User: The target is a phosphate transport regulator from Pseudomonadota.

Target sequence: MFGALMPKEGKYFDYFNAHGELVAQGGSALLKLIDALASGVDEAGAQQLADEIDRLESEADTITHEVLAHLHSAFITPFDRDEIHELINGMDNILDMMQDVAEAMSLYDIHRIPAEAKAMAEITERSCRRVTDLVKLLHNMDNGPQILKICKEIGELESDVDRLLRTAMSKTFREEPDVREVIKLKEIYQLLESVTDRCKDVAGTVEAIVLENS

Starting binder: DDVDYLDLTPAERARRFAVPPTPAQREELRLLFLEYRLAGGNGDDPAQREEYRRRKRALRRRFKEENQ

Structure prediction before any mutation:
């Protein structure tokens, strides 16, 4: 109705914000799944939590498709087209990796969650929230210094998870007597770390956008 | 269908996105994930990751069509 009177550039930021909120919800849902598994949730309950992550990814996929369709037909964009494509695709990859964590939990029949995995999931949830906070500031390049500070924080969260990964792996190989559990835990730790890597990738994309437009 | 995601009401969003895969559809996703992991997929190879994501999206779009 008022589409012709509103800047089309503002719509991109509305999409980024909506996608970011789904990323934050995904991080929260993944932490809930891990907490539930640690507490002995049955298979049906675990599947319900995994289905929430699937729904969030489906919603994010829709946003991604709509952004790319608008990008195809637009003559004016708020910043470089390749960077818009990279940003929305990178955000989608965060949720997509969370789906992989949930899929691995089911595929490997994960029922034991060590403290290190819970700690990694907690940091991952914080990183996802910071991605949301990051993209909400992108509409105004005067926010550049704050954006760069959040990008640094996301990098620090990735470093924290990497440190936990090394500690958890060492403990698992030294102390876990069941080699099946070693394999399962190794997979889960690596996949959780990969989610924070994807958050760091998005932070890198946003950092580049800010530096190019400041 | 004709309404942008941003304009959906909560009820419309729930109707559109709240239908989970069937057990058979979940098995297809699990086999695709396993195929990816057995091929060494861990997120470090962008081309391998992109192909896996493309195939996963294609399955999920087909599931939406089947579940209507």
């Amino acid at each position: 109705m008022f589409g012709a009177l509103m800047p089309k550039e503002g719509k991109y930021f509305d999409y980024f914000n909506a996608h970011g909120e789904l990323v934050a919800q995904g991080g929260s849902a993944l932490l809930k799944l891990i907490d539930a598994l640690a507490s002995g949730v049955d298979e049906a309950g675990a599947q319900q939590l995994a289905d929430e992550i699937d729904r969030l990814e489906s919603e994010a996929d829709t946003i991604t498709h709509e952004v790319l369709a608008h990008l195809h037909s637009a003559f004016i964009t708020p910043f470089d087209r390749d960077e818009i494509h990279e940003l929305i695709n990178g955000m989608d990859n965060i949720l997509d990796m969370m789906q992989d964590v949930a899929e691995a939990m089911s595929l490997y029949d994960i029922h034991r969650i060590p403290a290190e995995a819970k700690a990694m999931a907690e940091i991952t949830e914080r990183s996802c929230r910071r991605v949301t906070d990051l993209v909400k500031l992108l509409h105004n390049m005067d926010n550049g210094p704050q954006i760069l500070k959040i990008c640094k924080e996301i990098g620090e969260l990735e470093s924290d998870v990497d440190r936990l990964l090394r500690t958890a792996m060492s403990k698992t190989f030294r102390e876990e007597p069941d080699v099946r559990e070693v394999i399962k835990l190794k997979e889960i730790y690596q996949l959780l770390e990969s989610v924070t890597d994807r958050c760091k990738d998005v932070a890198g994309t946003v950092e580049a956008i800010v530096l190019e437009n400041s | 269908d004709d309404v942008d995601y941003l304009d959906l009401t909560p009820a419309e969003r729930a109707r559109r996105f709240a239908v989970p895969p069937t057990p058979a559809q979940r098995e297809e996703l699990r086999l695709l994930f396993l195929e990816y992991r057995l091929a060494g997929g861990n997120g470090d190879d962008p081309a391998q990751r992109e192909e896996y994501r493309r195939r996963k999206r294609a399955l999920r779009r087909r599931f939406k069509e089947e579940n209507q």

Every structure and binding effect here is computed rather than measured.

What does Y5D/L6E/F17R/P20F do to the binder?

Expert: Tyr5 originally rests on target Glu59, Thr62 and Ile63, Leu6 on Lys11, Asp14 and Tyr15, Phe17 along Arg55 to Thr62, and Pro20 on Asp51. The mutant scores below the start, which remains the baseline. Arg17 pairs with target Glu66 and Phe20 meets Arg55, but binder positions 5 and 6 disengage. Acidic side chains probably suit that already acidic patch poorly.

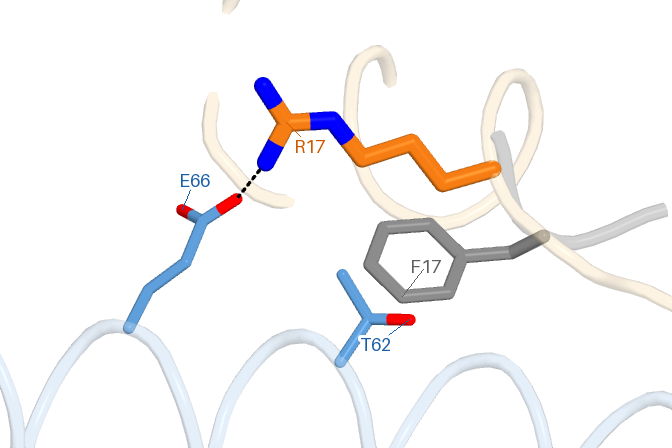
F17R beside target Thr62 and Glu66, with the old side chain overlaid in gray, the new one orange and target residues blue. These views use one predicted model apiece and draw its polar contacts as dashes; the text counts only contacts that most of the models share.

User: What about D4P/R16Y/V19S?

Expert: Of these, only Asp4 engages steadily, pairing with target Lys11 close to Glu66. The score is essentially unchanged. Pro4 grazes target Tyr15 and Glu66, so losing an attraction and a repulsion may cancel out.

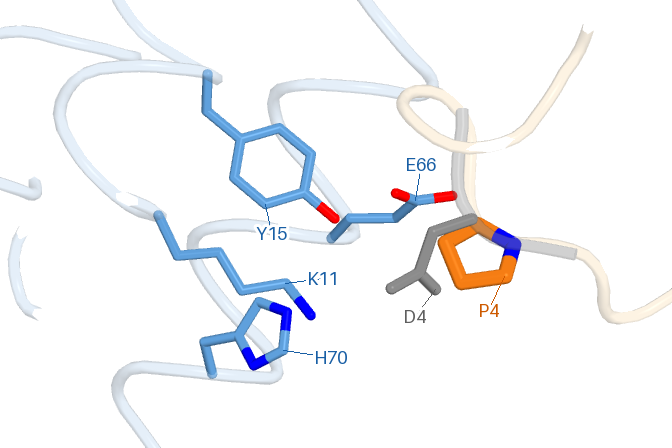
D4P near target Lys11, Tyr15 and Glu66.

User: And A18Y/Y52K/K56H/K64H?

Expert: Ala18 brushes target Arg55, Tyr52 hydrogen-bonds to Asp100, Lys56 bridges Asp96 and Asp100, and Lys64 bonds to Ser58. Computed binding holds level. Lys52 takes over the salt bridges that His56 lacks, which may compensate, while Tyr18 covers target Asp54, Arg55 and Ser58.

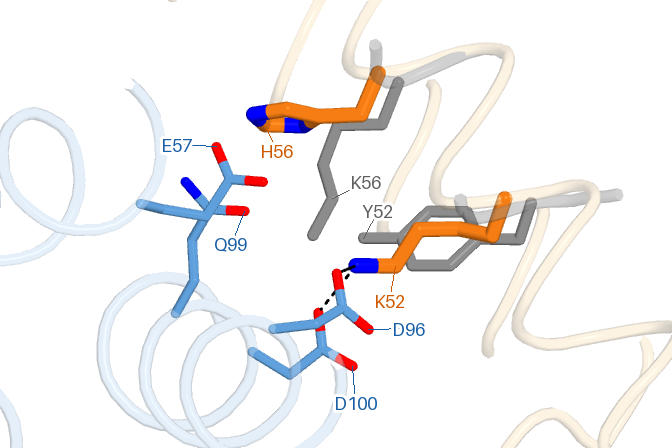
K56H/Y52K near target Asp96, Gln99 and Asp100.

User: How does F17K/Y36N/G43Y/R53E fare?

Expert: Phe17 lies along target Arg55 to Thr62, and Arg53 pairs with Asp92 and Asp96. Binder Tyr36 and Gly43 make only glancing contact. The calculation disfavors this mutant. Although Tyr43 gains packing, Lys17 faces target Arg55 and Glu53 faces Asp96, and binder Arg49 loses its salt bridges. Repulsion between like charges is a plausible cause.

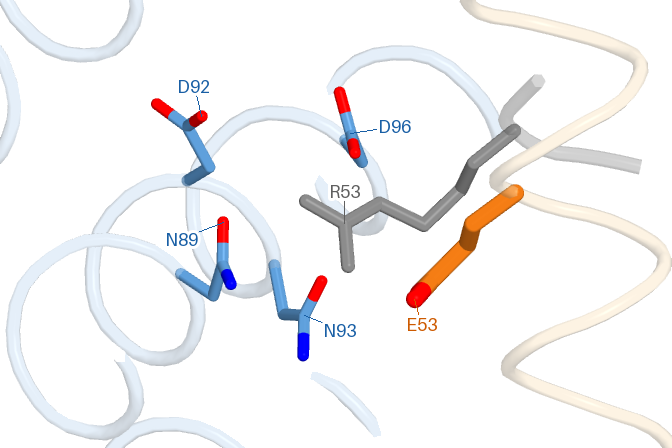
R53E near target Asp92, Asn93 and Asp96.

User: What happens with P20H/R30K/R53Y?

Expert: Pro20 sits on target Asp51, Arg30 pairs with Glu103, and Arg53 with Asp92 and Asp96. The mutant roughly ties the baseline. His20 disengages, while Lys30 lies against target Glu103 and Tyr53 against Asn93 and Asp96. Those salt bridges seem dispensable here, perhaps because packing remains.

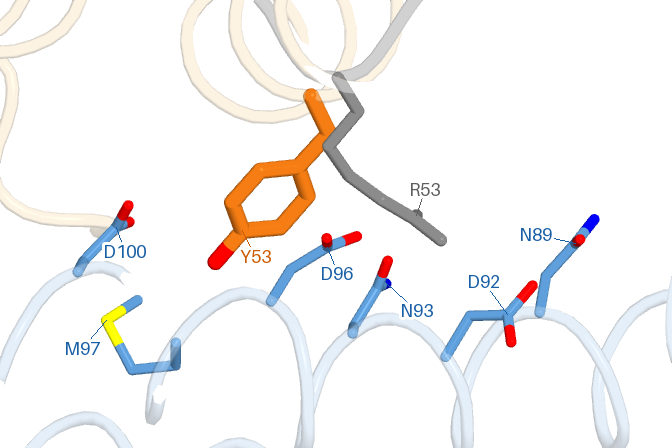
R53Y near target Asp92, Asn93 and Asp96.

User: And D4P/R37K/R57K?

Expert: Asp4 pairs with target Lys11 and Arg37 with Glu187, while Arg57 skims Asp61 and Asp92. This mutant scores above the baseline and replaces it. Pro4 gives up its salt bridge, Lys37 keeps its own, and Lys57 bridges target Glu57, Asp61 and Asp92. Lysine's compact charged tip may fit that acidic cluster, though no swap is isolated.

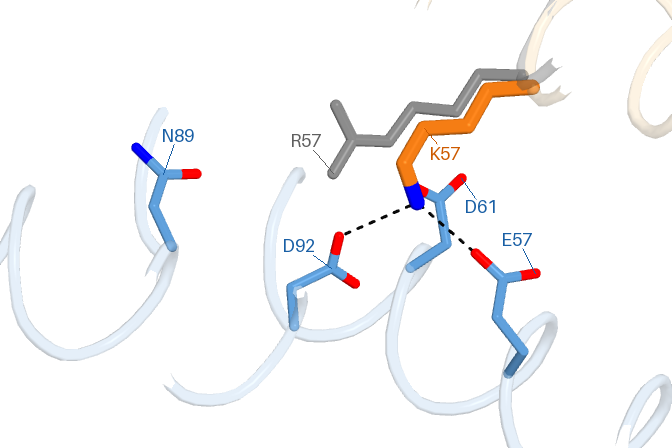
R57K among target Glu57, Asp61 and Asp92.

User: What does F17Y/A18G/L29V/R60Y do?

Expert: Phe17 rests on target Ser58, Glu59 and Thr62, and Arg60 on Asp54 and Gln99. Binder Ala18 and Leu29 hardly reach the surface. Computed binding goes up, and all four swaps join the baseline. Tyr17 hydrogen-bonds to target Thr62, Tyr60 does so to Asp54, and binder Arg13 now pairs with target Glu59. The tyrosines plausibly help by combining ring packing with a hydroxyl, but their shares cannot be separated.

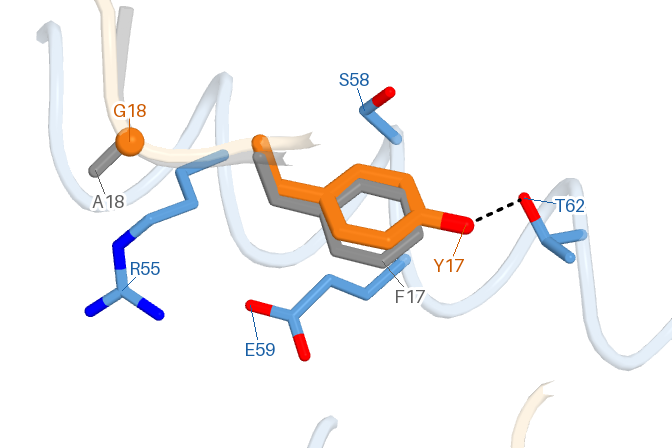
F17Y/A18G beside target Arg55, Ser58, Glu59 and Thr62.

User: How about L31A/G43A/K64R?

Expert: Leu31 and Gly43 have no lasting contact, and Lys64 grazes target Ser58 and Thr62. The calculation has no clear preference, so the baseline stays. Arg64 hydrogen-bonds to target Ser58 and Ala43 brushes Ser194 and Arg198, apparently adding little.

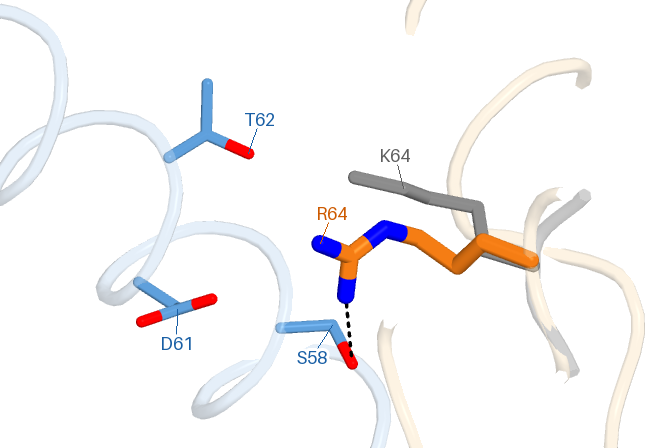
K64R near target Ser58, Asp61 and Thr62.

User: And R13M/K57R/K64N?

Expert: Arg13 pairs with target Glu59, Lys57 with Glu57, Asp61 and Asp92, and Lys64 skims Ser58. The score stays about level. Met13 still lies on target Glu59, Arg57 keeps only the Asp61 bridge, and Asn64 bonds to Ser58. This cautions against crediting the earlier gain to binder Lys57 alone.

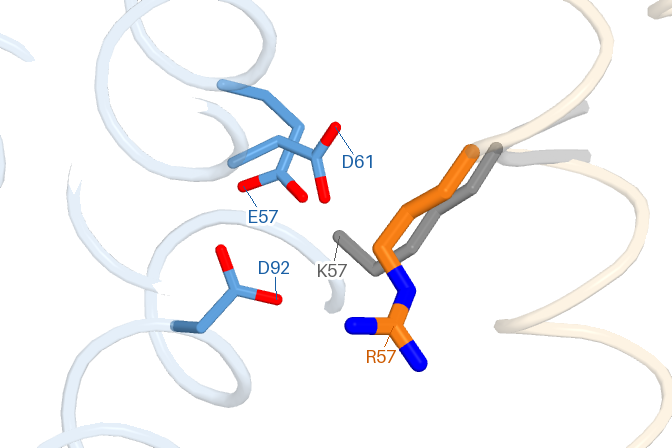
K57R among target Glu57, Asp61 and Asp92.

User: What comes of P21V/K37H/R49M/K56R?

Expert: Pro21 brushes target Asp51 and Asp54, Lys37 pairs with Glu187, and Arg49 and Lys56 both bridge Asp96 and Asp100. Computed binding drops sharply. Arg56 preserves the lysine's contacts, but Met49 disengages and His37 trades its salt bridge for a hydrogen bond to target Tyr108. Removing two positive charges opposite an acidic surface is the likely cost.

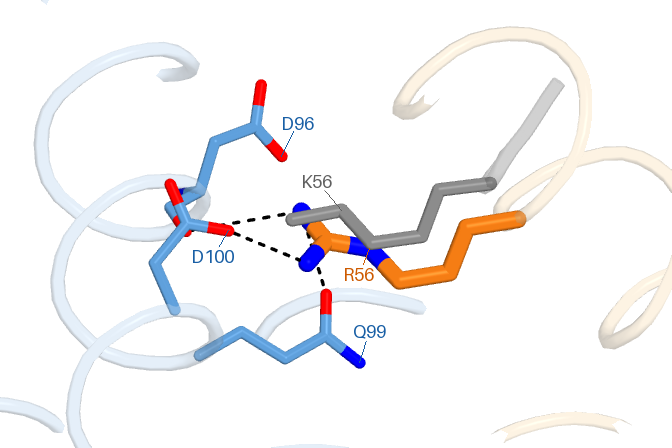
K56R beside target Asp96, Gln99 and Asp100.

User: What about D7E/Y17V/D45N/K64R?

Expert: Tyr17 lies on target Arg55, Ser58 and Glu59 and bonds to Thr62, while the other three touch little or nothing. The mutant is inferior by the score. Val17 keeps the packing but lacks the hydrogen bond, and binder Arg13 leaves target Glu59. A small branched side chain probably replaces tyrosine only in part.

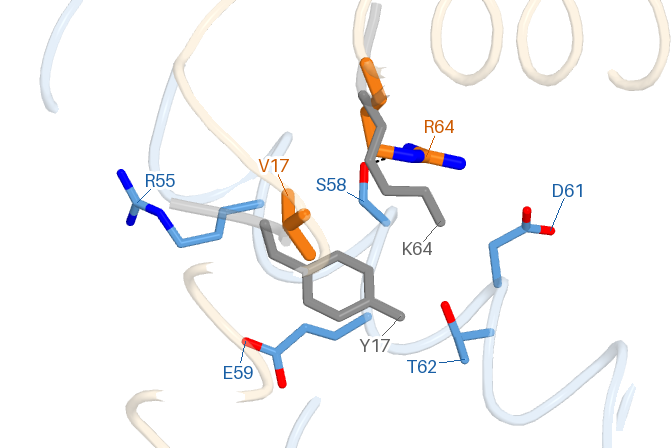
Y17V/K64R near target Arg55, Ser58, Glu59 and Thr62.

User: And R26L/K37N/Y60S?

Expert: Arg26 pairs with target Asp51 and Lys37 with Glu187, while Tyr60 covers Asp54 and Gln99. The mutant scores far below the baseline. Leu26 and Ser60 scarcely reach the surface, and Asn37 offers only hydrogen bonds, to target Tyr108 and Glu187. Lost charge pairs and lost ring packing may both contribute.

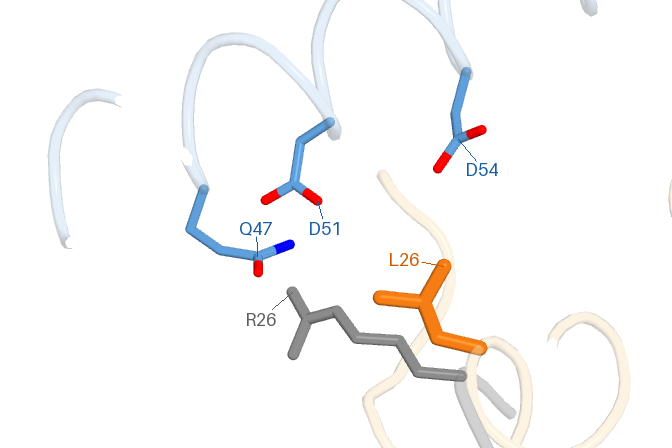
R26L near target Gln47, Asp51 and Asp54.

User: How does R26I/Y52F/R53E fare?

Expert: Arg26 pairs with target Asp51, Tyr52 bonds to Asp100, and Arg53 bridges Asp92 and Asp96. The calculation strongly disfavors the mutant. It cannot place the binder reliably, so the new contacts are unknown. Chemically, removing two arginines and a hydroxyl while adding a carboxylate would be expected to weaken attraction to these aspartates.

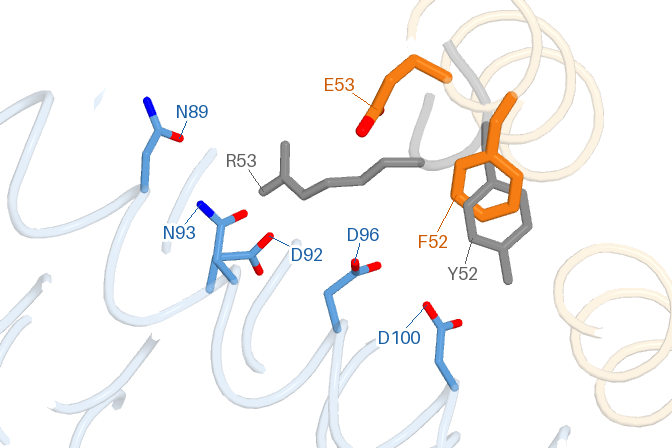
R53E/Y52F overlaid on the baseline pose, near target Asp92, Asp96 and Asp100.

User: What does Y17S/P21H/F33N/Y52R do?

Expert: Tyr17 spans target Arg55 to Thr62, Pro21 skims Asp51, Phe33 lies across Asp100, Glu103, Ala104 and Leu107, and Tyr52 bonds to Asp100. Computed binding goes down steeply. Arg52 pairs with target Asp100, but Ser17 retains only Arg55 and Ser58, and Asn33 only Glu103. Small polar groups probably cannot replace the broad contact of rings.

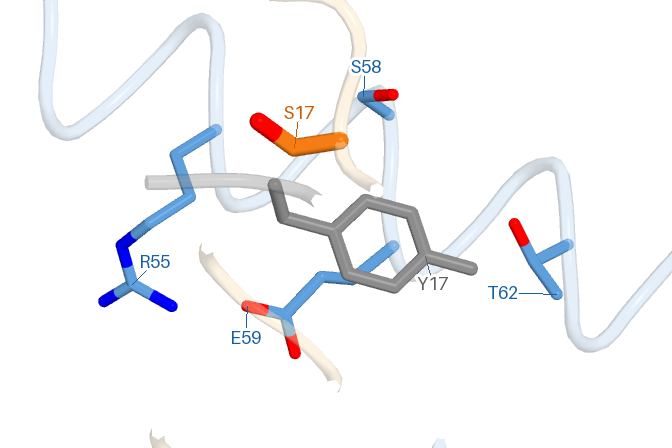
Y17S beside target Arg55, Ser58, Glu59 and Thr62.

User: And Y17F/K57R/Y60R?

Expert: Tyr17 and Tyr60 hydrogen-bond to target Thr62 and Asp54, and Lys57 sits in the acidic cluster. Restoring these starting residues is far inferior by the score. Phe17 shifts toward target Ile63, Arg57 loses the salt bridges, and Arg60 moves from target Asp54 to Glu57. Binder Tyr5 also relocates, suggesting that the three baseline residues together help keep the interface aligned.

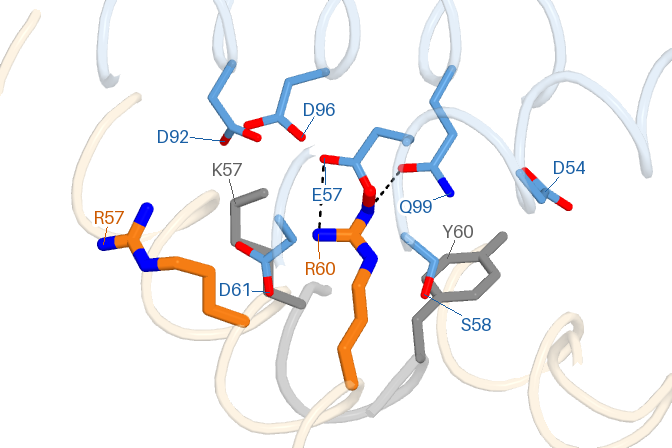
Y60R/K57R near target Asp54, Glu57, Asp61 and Gln99.

User: What happens with P4A/Y5F/L6F/R26Q?

Expert: Pro4 grazes target Glu66, Tyr5 bonds to Glu59, Leu6 rests on Asp14 and Tyr15, and Arg26 pairs with Asp51. The mutant scores well below the baseline. Both phenylalanines keep the packing, but Phe5 lacks the hydroxyl bond and Gln26 forms no salt bridge. Either polar loss could matter.

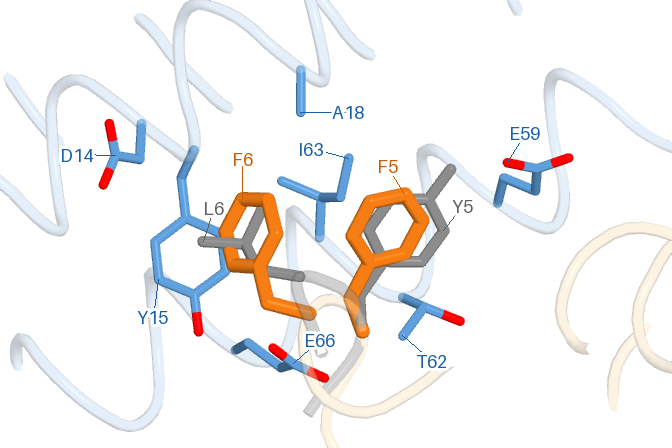
Y5F/L6F near target Asp14, Tyr15, Glu59 and Thr62.

User: How about P4D/L6A/Y17R/Y60R?

Expert: Pro4 and Leu6 sit by target Tyr15, Tyr17 along Arg55 to Thr62, and Tyr60 on Asp54 and Gln99. The calculation heavily disfavors this mutant. Asp4, Arg17 and Arg60 form salt bridges to target Lys11, Glu59 and Asp54, but the first two also approach like charges, target Glu66 and Arg55. The new pairs apparently cannot offset that repulsion and the missing rings.

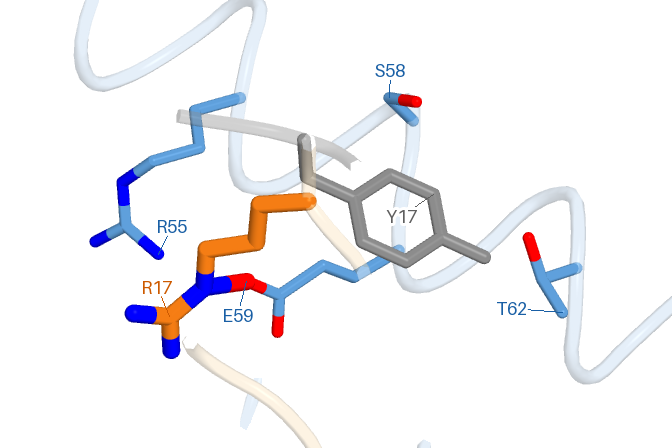
Y17R beside target Arg55, Ser58, Glu59 and Thr62.

User: Which design comes out best overall?

Expert: The predictions favor the one carrying D4P/F17Y/A18G/L29V/R37K/R57K/R60Y, which scores above the start and has a confidently modelled interface.

Its sequence: DDVPYLDLTPAERARRYGVPPTPAQREEVRLLFLEYKLAGGNGDDPAQREEYRRRKKALYRRFKEENQ

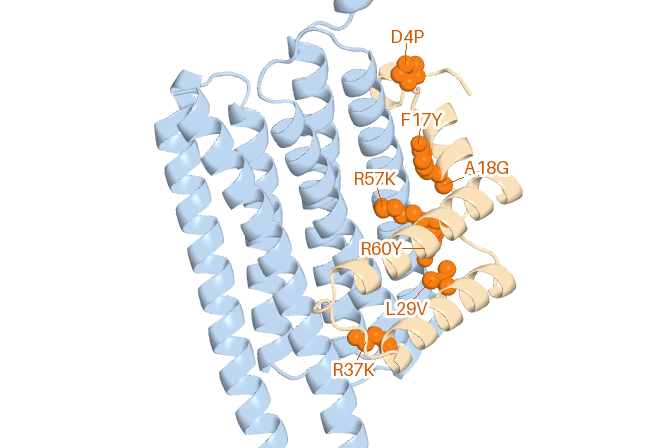
The final complex, with the target pale blue, the binder pale orange and side chains changed from the start as orange spheres.

User: What does this target want from a binder?

Expert: The predictions favor positive side chains facing its acidic helices. On the binder's second helix, Arg26 meets target Asp51 and Lys37 meets Glu187. On the third, Arg49, Arg53, Lys56 and Lys57 line up against target Glu57, Asp61, Asp92, Asp96 and Asp100.

They also favor rings at particular sites. Tyrosines at binder positions 5, 17, 52 and 60 both pack and hydrogen-bond, while Phe33 and Leu34 cover target Leu107, and binder Leu6 rests on target Tyr15. Binder positions 16, 19, 31 and 64 appear tolerant.

The disfavored mutants suggest avoiding acids at binder positions 5, 6 and 53, charged or small residues at 17, small polar residues at 33 and 60, and loss of positive charge at 26, 37 or 49. Because the swaps always come in groups, each of these preferences is an inference about predicted binding.